# Designing a nanobody against an Ltp-like lipoprotein domain

How can a binder grip a surface made mostly of charged and polar groups, which are already well satisfied by water? This site, on the Ltp-like helix-turn-helix region of a putative surface-exposed lipoprotein from Actinomycetes, posed that problem. Its helices presented arginines and glutamines, while its loops offered glycines, glutamates and a histidine.

Target sequence: MGRPPPGDVHTLLDDIGAEESEADKVPIEWQNALTKADRYANRQHMSQARLYRQLTSDVGEGFTEEAAQYAIENVNADWNANALVKARNYQERQAMSVDRIYRQLTSEHGEGFTPEQAQYAIDNL

Starting nanobody: QVQLVESGGGLVQAGGSLRLSCAASGFTFSDVIMYWYRQAPGKEREWVAAIFAGYGIPEYADSVKGRFTISRDNAKNTVYLQMNSLKPEDTAVYYCYVNLGGEYWGQGTQVTVSA

Modelled complex:
Amino acid sequence: MGRPPPGDVHTLLDDIGAEESEADKVPIEWQNALTKADRYANRQHMSQARLYRQLTSDVGEGFTEEAAQYAIENVNADWNANALVKARNYQERQAMSVDRIYRQLTSEHGEGFTPEQAQYAIDNL
Amino acid sequence: QVQLVESGGGLVQAGGSLRLSCAASGFTFSDVIMYWYRQAPGKEREWVAAIFAGYGIPEYADSVKGRFTISRDNAKNTVYLQMNSLKPEDTAVYYCYVNLGGEYWGQGTQVTVSA
Repeated sequence: MGRPPPGDVHTLLDDIGAEESEADKVPIEWQNALTKADRYANRQHMSQARLYRQLTSDVGEGFTEEAAQYAIENVNADWNANALVKARNYQERQAMSVDRIYRQLTSEHGEGFTPEQAQYAIDNL
Repeated sequence: QVQLVESGGGLVQAGGSLRLSCAASGFTFSDVIMYWYRQAPGKEREWVAAIFAGYGIPEYADSVKGRFTISRDNAKNTVYLQMNSLKPEDTAVYYCYVNLGGEYWGQGTQVTVSA
């Protein structure tokens, strides 16, 4: 007689708290955008503005704007450190003056760092 | 001494194609951003395209996106501009440019697109 017993007062009522991690709910496209963002930011030392364009461009990675925004918001990157790496390369490899390095770091069509990030780089050469 | 020498300009009918070249010397070419600018008669010089050092996509002015392709060959110290679907509005002198602490411009190459 294998009939299960009716309601057991010792049965744990498990109706709340089945949680998925935040990453498990994120669309795959968004997770992939974040993976690429980490590589561009931390291996290529891109600025945040350049990274966004790299992620969204049809000739780049082609992620949706939403996925790229998620990646920008969640990437673990030090934009000041990236600016410093770029500044040192310009100084050491191209013999550029500090004033010209600042301009290249902040230029609309250049590296795309903020003035604050470029100033940090200049202060720490 | 830094030198930039453009070539490949000419006269072409609308809808046609041209490929510009810029031979560079006197600096470490592979480490820098290279640019194309253009200047139409009576207008200010305007940015056309940039190609970055290392990995990363090139960038373009909105007016040329999808028609122009910038590329580089680091072994030849040369940057290219492939111009397709040319329009009369693309008529200009095209300049290669680099910023190395000083601004360095090529002599320019004329592109004329006839209707």

All structures and binding effects here were computed, not measured. Residues are numbered sequentially along each chain, without an antibody numbering scheme. Each step mutated the incumbent, the best nanobody so far, and was judged against it.

## Step 1: T28I and F52I

With T28I in CDR1 and F52I in CDR2, predicted affinity decreased. The binder's T28 had made a backbone hydrogen bond to target Q94, and its F52 ring had rested against target R50 and G110. The variant could not be placed reliably, so its contacts were unknown, and the starting design remained the incumbent.

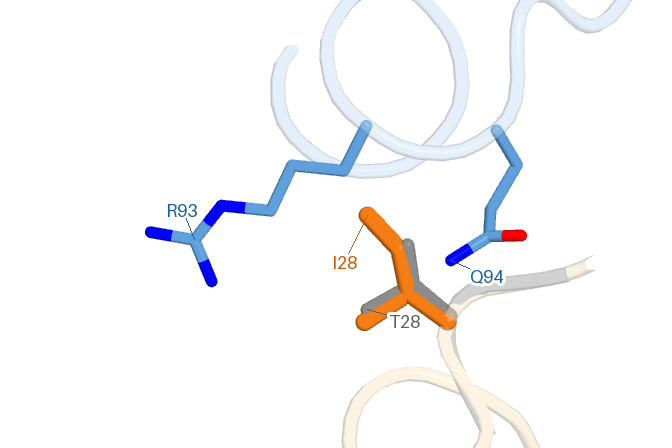
T28I near target R93 and Q94, overlaid on the earlier pose, with the old side chain gray, the new one orange and target residues blue. Dashes in these pictures mark polar contacts in a single prediction; the text counts only contacts that most of the models share.

## Step 2: Y35D and F52L

The computed effect of Y35D in CDR1 with F52L was unfavorable for binding. The binder's Y35 had hydrogen-bonded to target Q104 and the H109 backbone. Aspartate has less reach, and leucine lacks a flat face, but with no dependable model neither could be singled out.

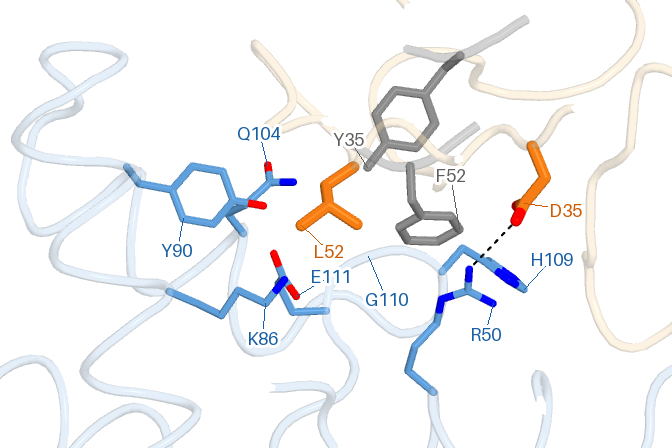
Y35D and F52L near target R50, Q104, H109 and G110.

## Step 3: F52Y and I57V

These two CDR2 mutations were predicted to reduce affinity. The binder's I57 had touched target Q54, V59 and G60, with a backbone hydrogen bond to Q54. Both changes were conservative, yet the variant's placement was uncertain, leaving the loss unexplained.

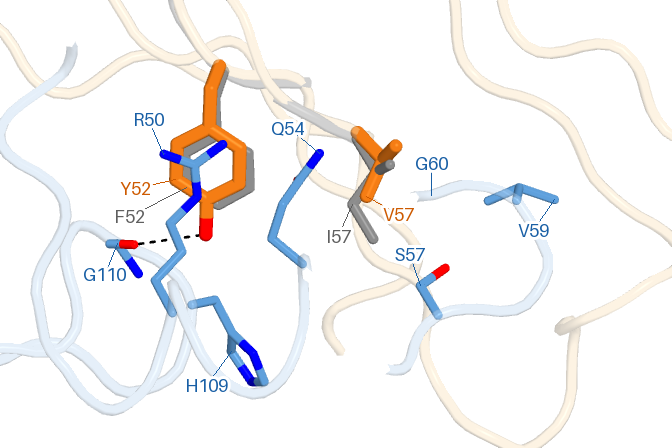
F52Y and I57V near target R50, Q54, V59 and G60.

## Step 4: I33N and I57P

The variant with I33N in CDR1 and I57P was expected to bind less tightly. The binder's I33 had lain against target G110. Asparagine made that position polar, while proline removed a backbone NH at 57. Either might have mattered, but no trustworthy complex emerged.

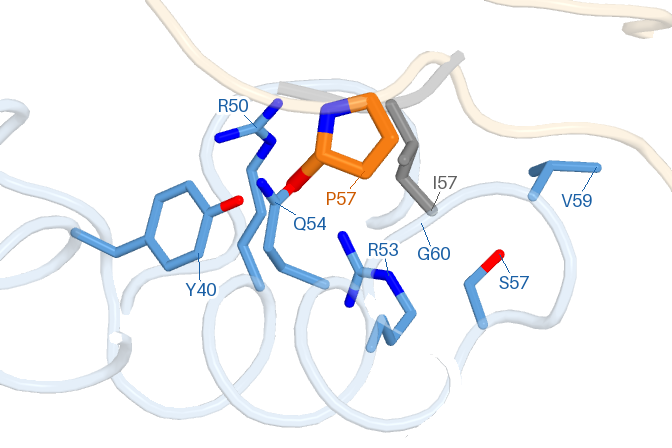
I57P near target Q54, V59 and G60.

## Step 5: F27L and T28L

With these two leucines in CDR1, modelled affinity fell. The binder's F27 had only grazed target Q94, beside the T28 backbone bond. The binding mode was again unresolved. Both hydrophobic replacements at 28 had now fared poorly, though neither was tested alone.

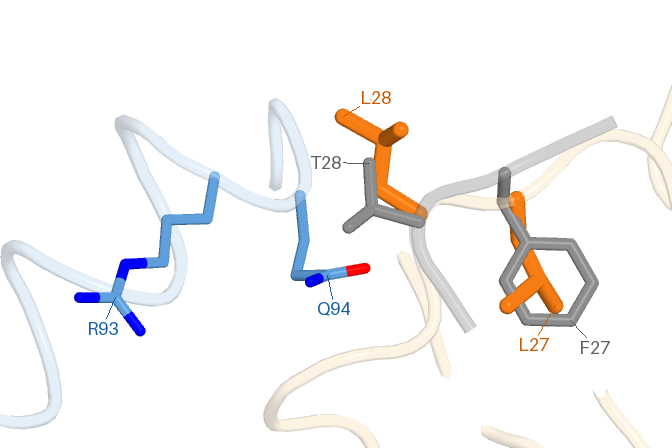
F27L and T28L near target R93 and Q94.

## Step 6: Y35T and Y55T

The predicted effect of Y35T with Y55T in CDR2 was unfavorable. The binder's tyrosines had reached target Q104 and H109 from position 35, and Q44 from 55. Threonine may have been too short, but the model was too uncertain to tell.

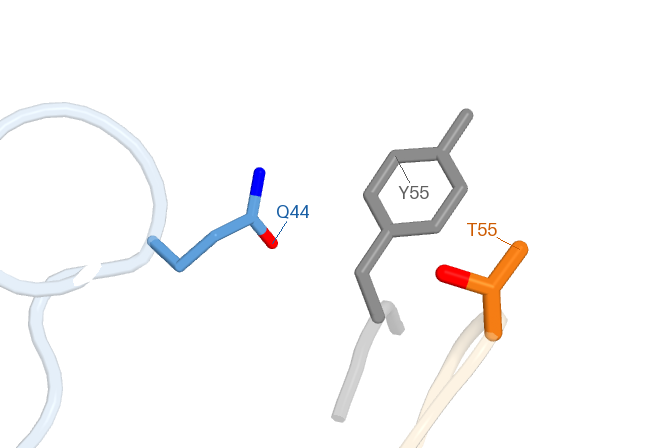
Y55T near target Q44, overlaid on the earlier pose.

## Step 7: I33H and F52Y

This pair was predicted to roughly preserve affinity. The binder's H33 still met target G110, while Y52 stayed against target R50, added a hydrogen bond to it and left G110. The nanobody shifted: its Y37 gained a hydrogen bond to target H109, but Y35 lost its bond to Q104, among other exchanges. Gains and losses apparently balanced, and the starting design was kept.

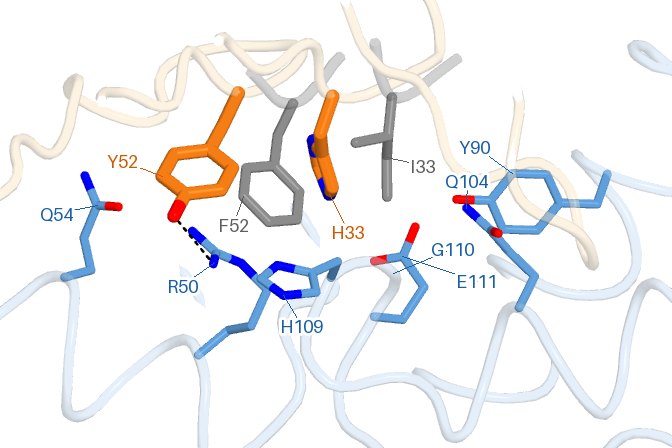
I33H and F52Y near target R50, H109 and G110.

## Step 8: T28S and I57A

This variant was expected to bind far more tightly, and it became the incumbent. The binder's S28 kept the backbone bond to target Q94. Its A57 retained contact with target V59 and made backbone hydrogen bonds to both Q54 and, newly, R50. Elsewhere, binder I33 reached target E111, and N99 engaged Q104 as Y35 released it.

A smaller side chain at 57 plausibly let the backbone approach the target, although the two mutations could not be credited separately.

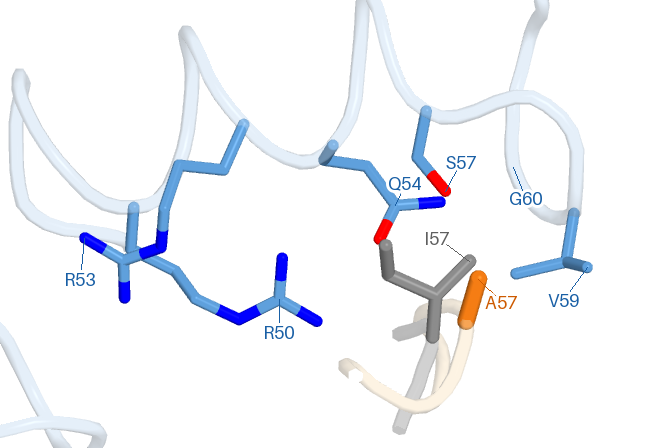
I57A near target R50, Q54 and V59.

## Step 9: F52D

With F52D alone, predicted affinity dropped sharply. An acid beside target R50 might seem attractive, but the variant had no credible placement. The ring's broad contact with R50 and G110 was probably worth more than an opposite charge there.

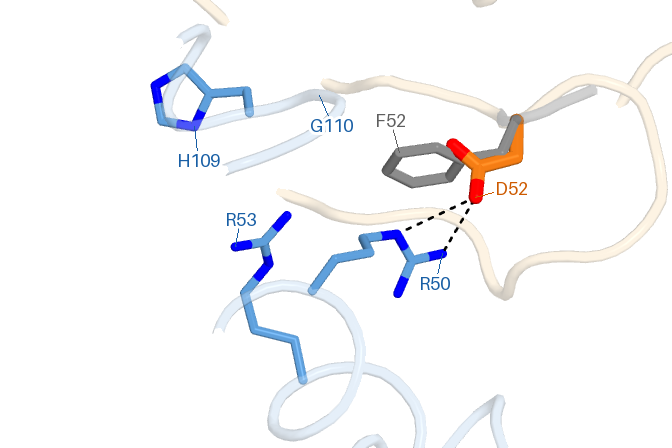
F52D near target R50 and G110.

## Step 10: F52K and G56V

The computed effect of these CDR2 mutations was strongly unfavorable. The binder's G56 had lightly brushed target Y40, M46, R50 and Q54. Valine may have crowded that space, and lysine replaced the ring with a positive charge near R50. Without a reliable structure, both explanations remained conjecture.

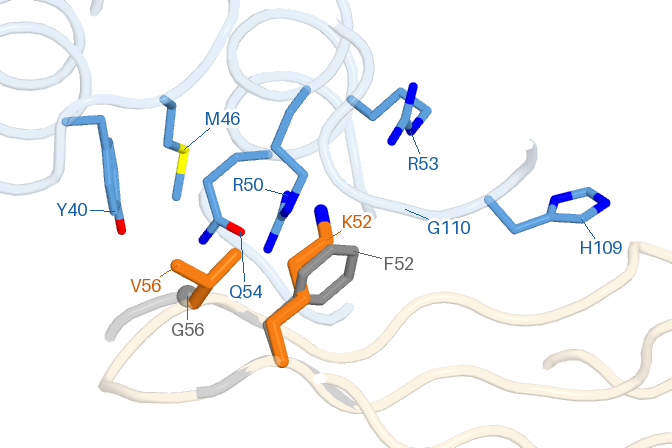
F52K and G56V near target M46, R50 and Q54, overlaid on the earlier pose.

## Step 11: N99L

N99L in CDR3 was predicted to enhance affinity and was carried forward. Like asparagine, leucine lay against target Q104 and hydrogen-bonded to it through the backbone. The unchanged contacts did not explain the gain, though leucine may have been cheaper to remove from water.

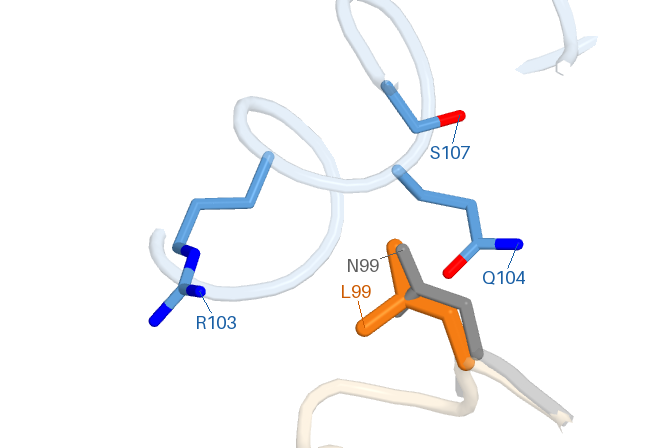
N99L near target R103, Q104 and S107.

## Step 12: Y35R and G54D

The variant with Y35R and G54D in CDR2 was expected to bind more tightly, and it became the incumbent. The binder's Y35 had by now only leaned on target H109. R35 kept that contact and added hydrogen bonds to target S107 and the backbones of E108 and H109.

The binder's G54 had scarcely reached target Q44, whereas D54 formed salt bridges with R50 and K86. Binder E59 gave up its own bridge to R50, and L99 gained contact with R103. Both new side chains found complementary partners, so either or both could have contributed.

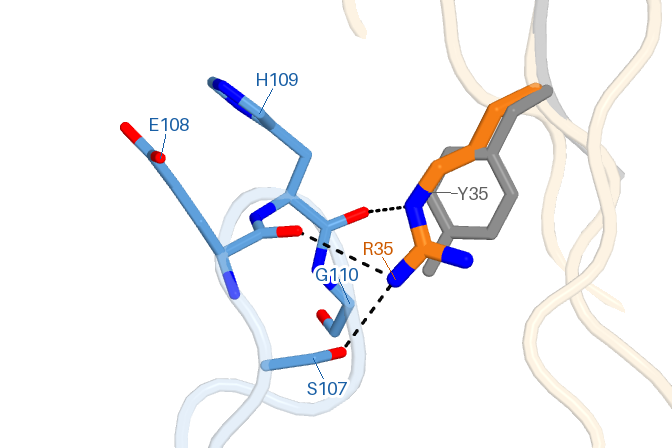
Y35R near target S107, E108 and H109.

## Step 13: P58R

With P58R in CDR2, modelled affinity decreased greatly. Both residues made only marginal contact with target V59, so the damage appeared indirect. The binder lost the D54 bridge to target R50 and the A57 contacts with target Q54 and V59. Proline had probably held those neighbours in position.

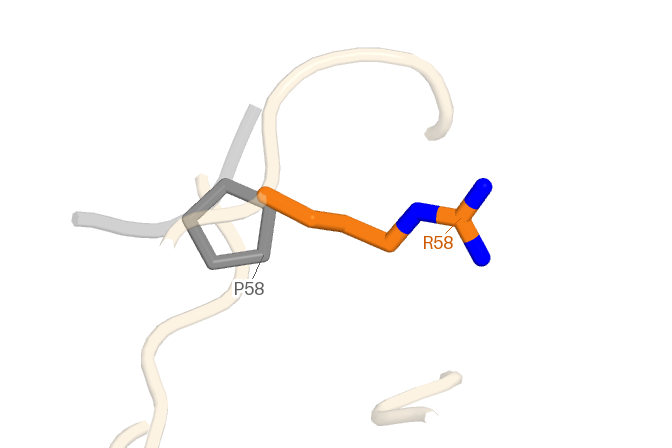
P58R, with no target residue close enough to be drawn.

## Step 14: Y55L

The predicted effect of Y55L was about neutral, and it was not adopted. Leucine kept tyrosine's side-chain contact and backbone bond with target Q44, suggesting that the ring was dispensable. Elsewhere, binder D31 gained contact with target R93, while D54 came near the like-charged E111.

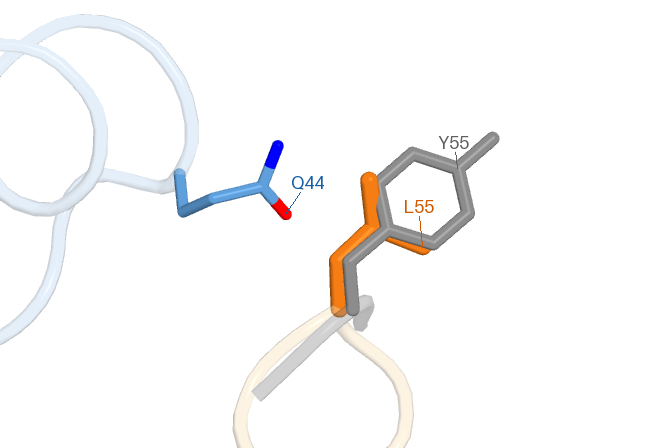
Y55L near target Q44.

## Step 15: L99H and G102P

These CDR3 mutations were predicted to reduce affinity. The binder's H99 kept leucine's contacts, added a hydrogen bond to target Q104 and touched S107. P102 met target R100, where glycine had made no lasting contact. However, binder R35 lost its packing against target H109, L100 left Q94, and G101 lost a backbone bond to Q104. The new contacts apparently did not repay those losses.

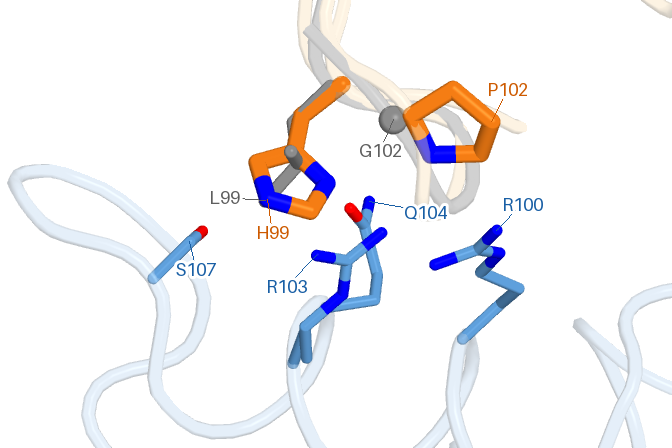
L99H and G102P near target R100, R103, Q104 and S107.

## Step 16: I33F

The I33F variant was expected to bind much less tightly. Phenylalanine still touched target G110 and E111, but the binder's S28 and V32 lost their hold on target Q94, and R35 no longer lay against H109. The larger ring probably displaced CDR1.

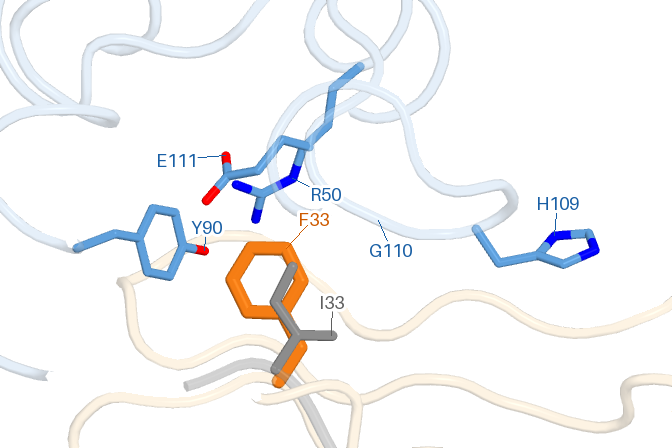
I33F near target H109, G110 and E111.

## What the target wanted

The best design came from step 12 and carried T28S, Y35R, G54D, I57A and N99L. Its interface was modelled with confidence, and it was predicted to bind far better than the start.

Final nanobody: QVQLVESGGGLVQAGGSLRLSCAASGFSFSDVIMRWYRQAPGKEREWVAAIFADYGAPEYADSVKGRFTISRDNAKNTVYLQMNSLKPEDTAVYYCYVLLGGEYWGQGTQVTVSA

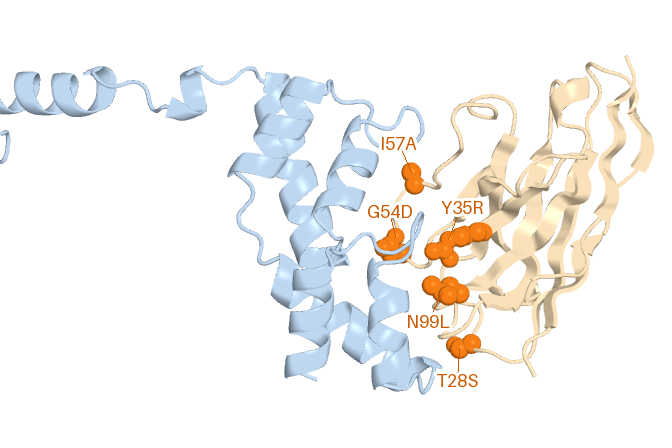
The final complex, with the target pale blue, the binder pale orange and the side chains that differ from the start as orange spheres.

In CDR2, the predictions favored an aromatic ring at 52 against target R50 and G110, and acids at 54 and 59 facing target R50, K86 and R53. They also favored a small residue at 57, whose backbone met the target, supported by proline at 58. Position 55 accepted tyrosine or leucine.

In CDR1, the preferred design had serine at 28 beside target Q94, aspartate at 31 paired with R93, isoleucine at 33 over G110 and E111, and arginine at 35 bonding to the S107–H109 loop. In CDR3, leucine at 99 suited target R103 and Q104.

The clearest changes to avoid, according to the predictions, were aspartate at 52, phenylalanine at 33 and arginine at 58. More generally, they favored side chains that fitted without disturbing their neighbours' backbone hydrogen bonds.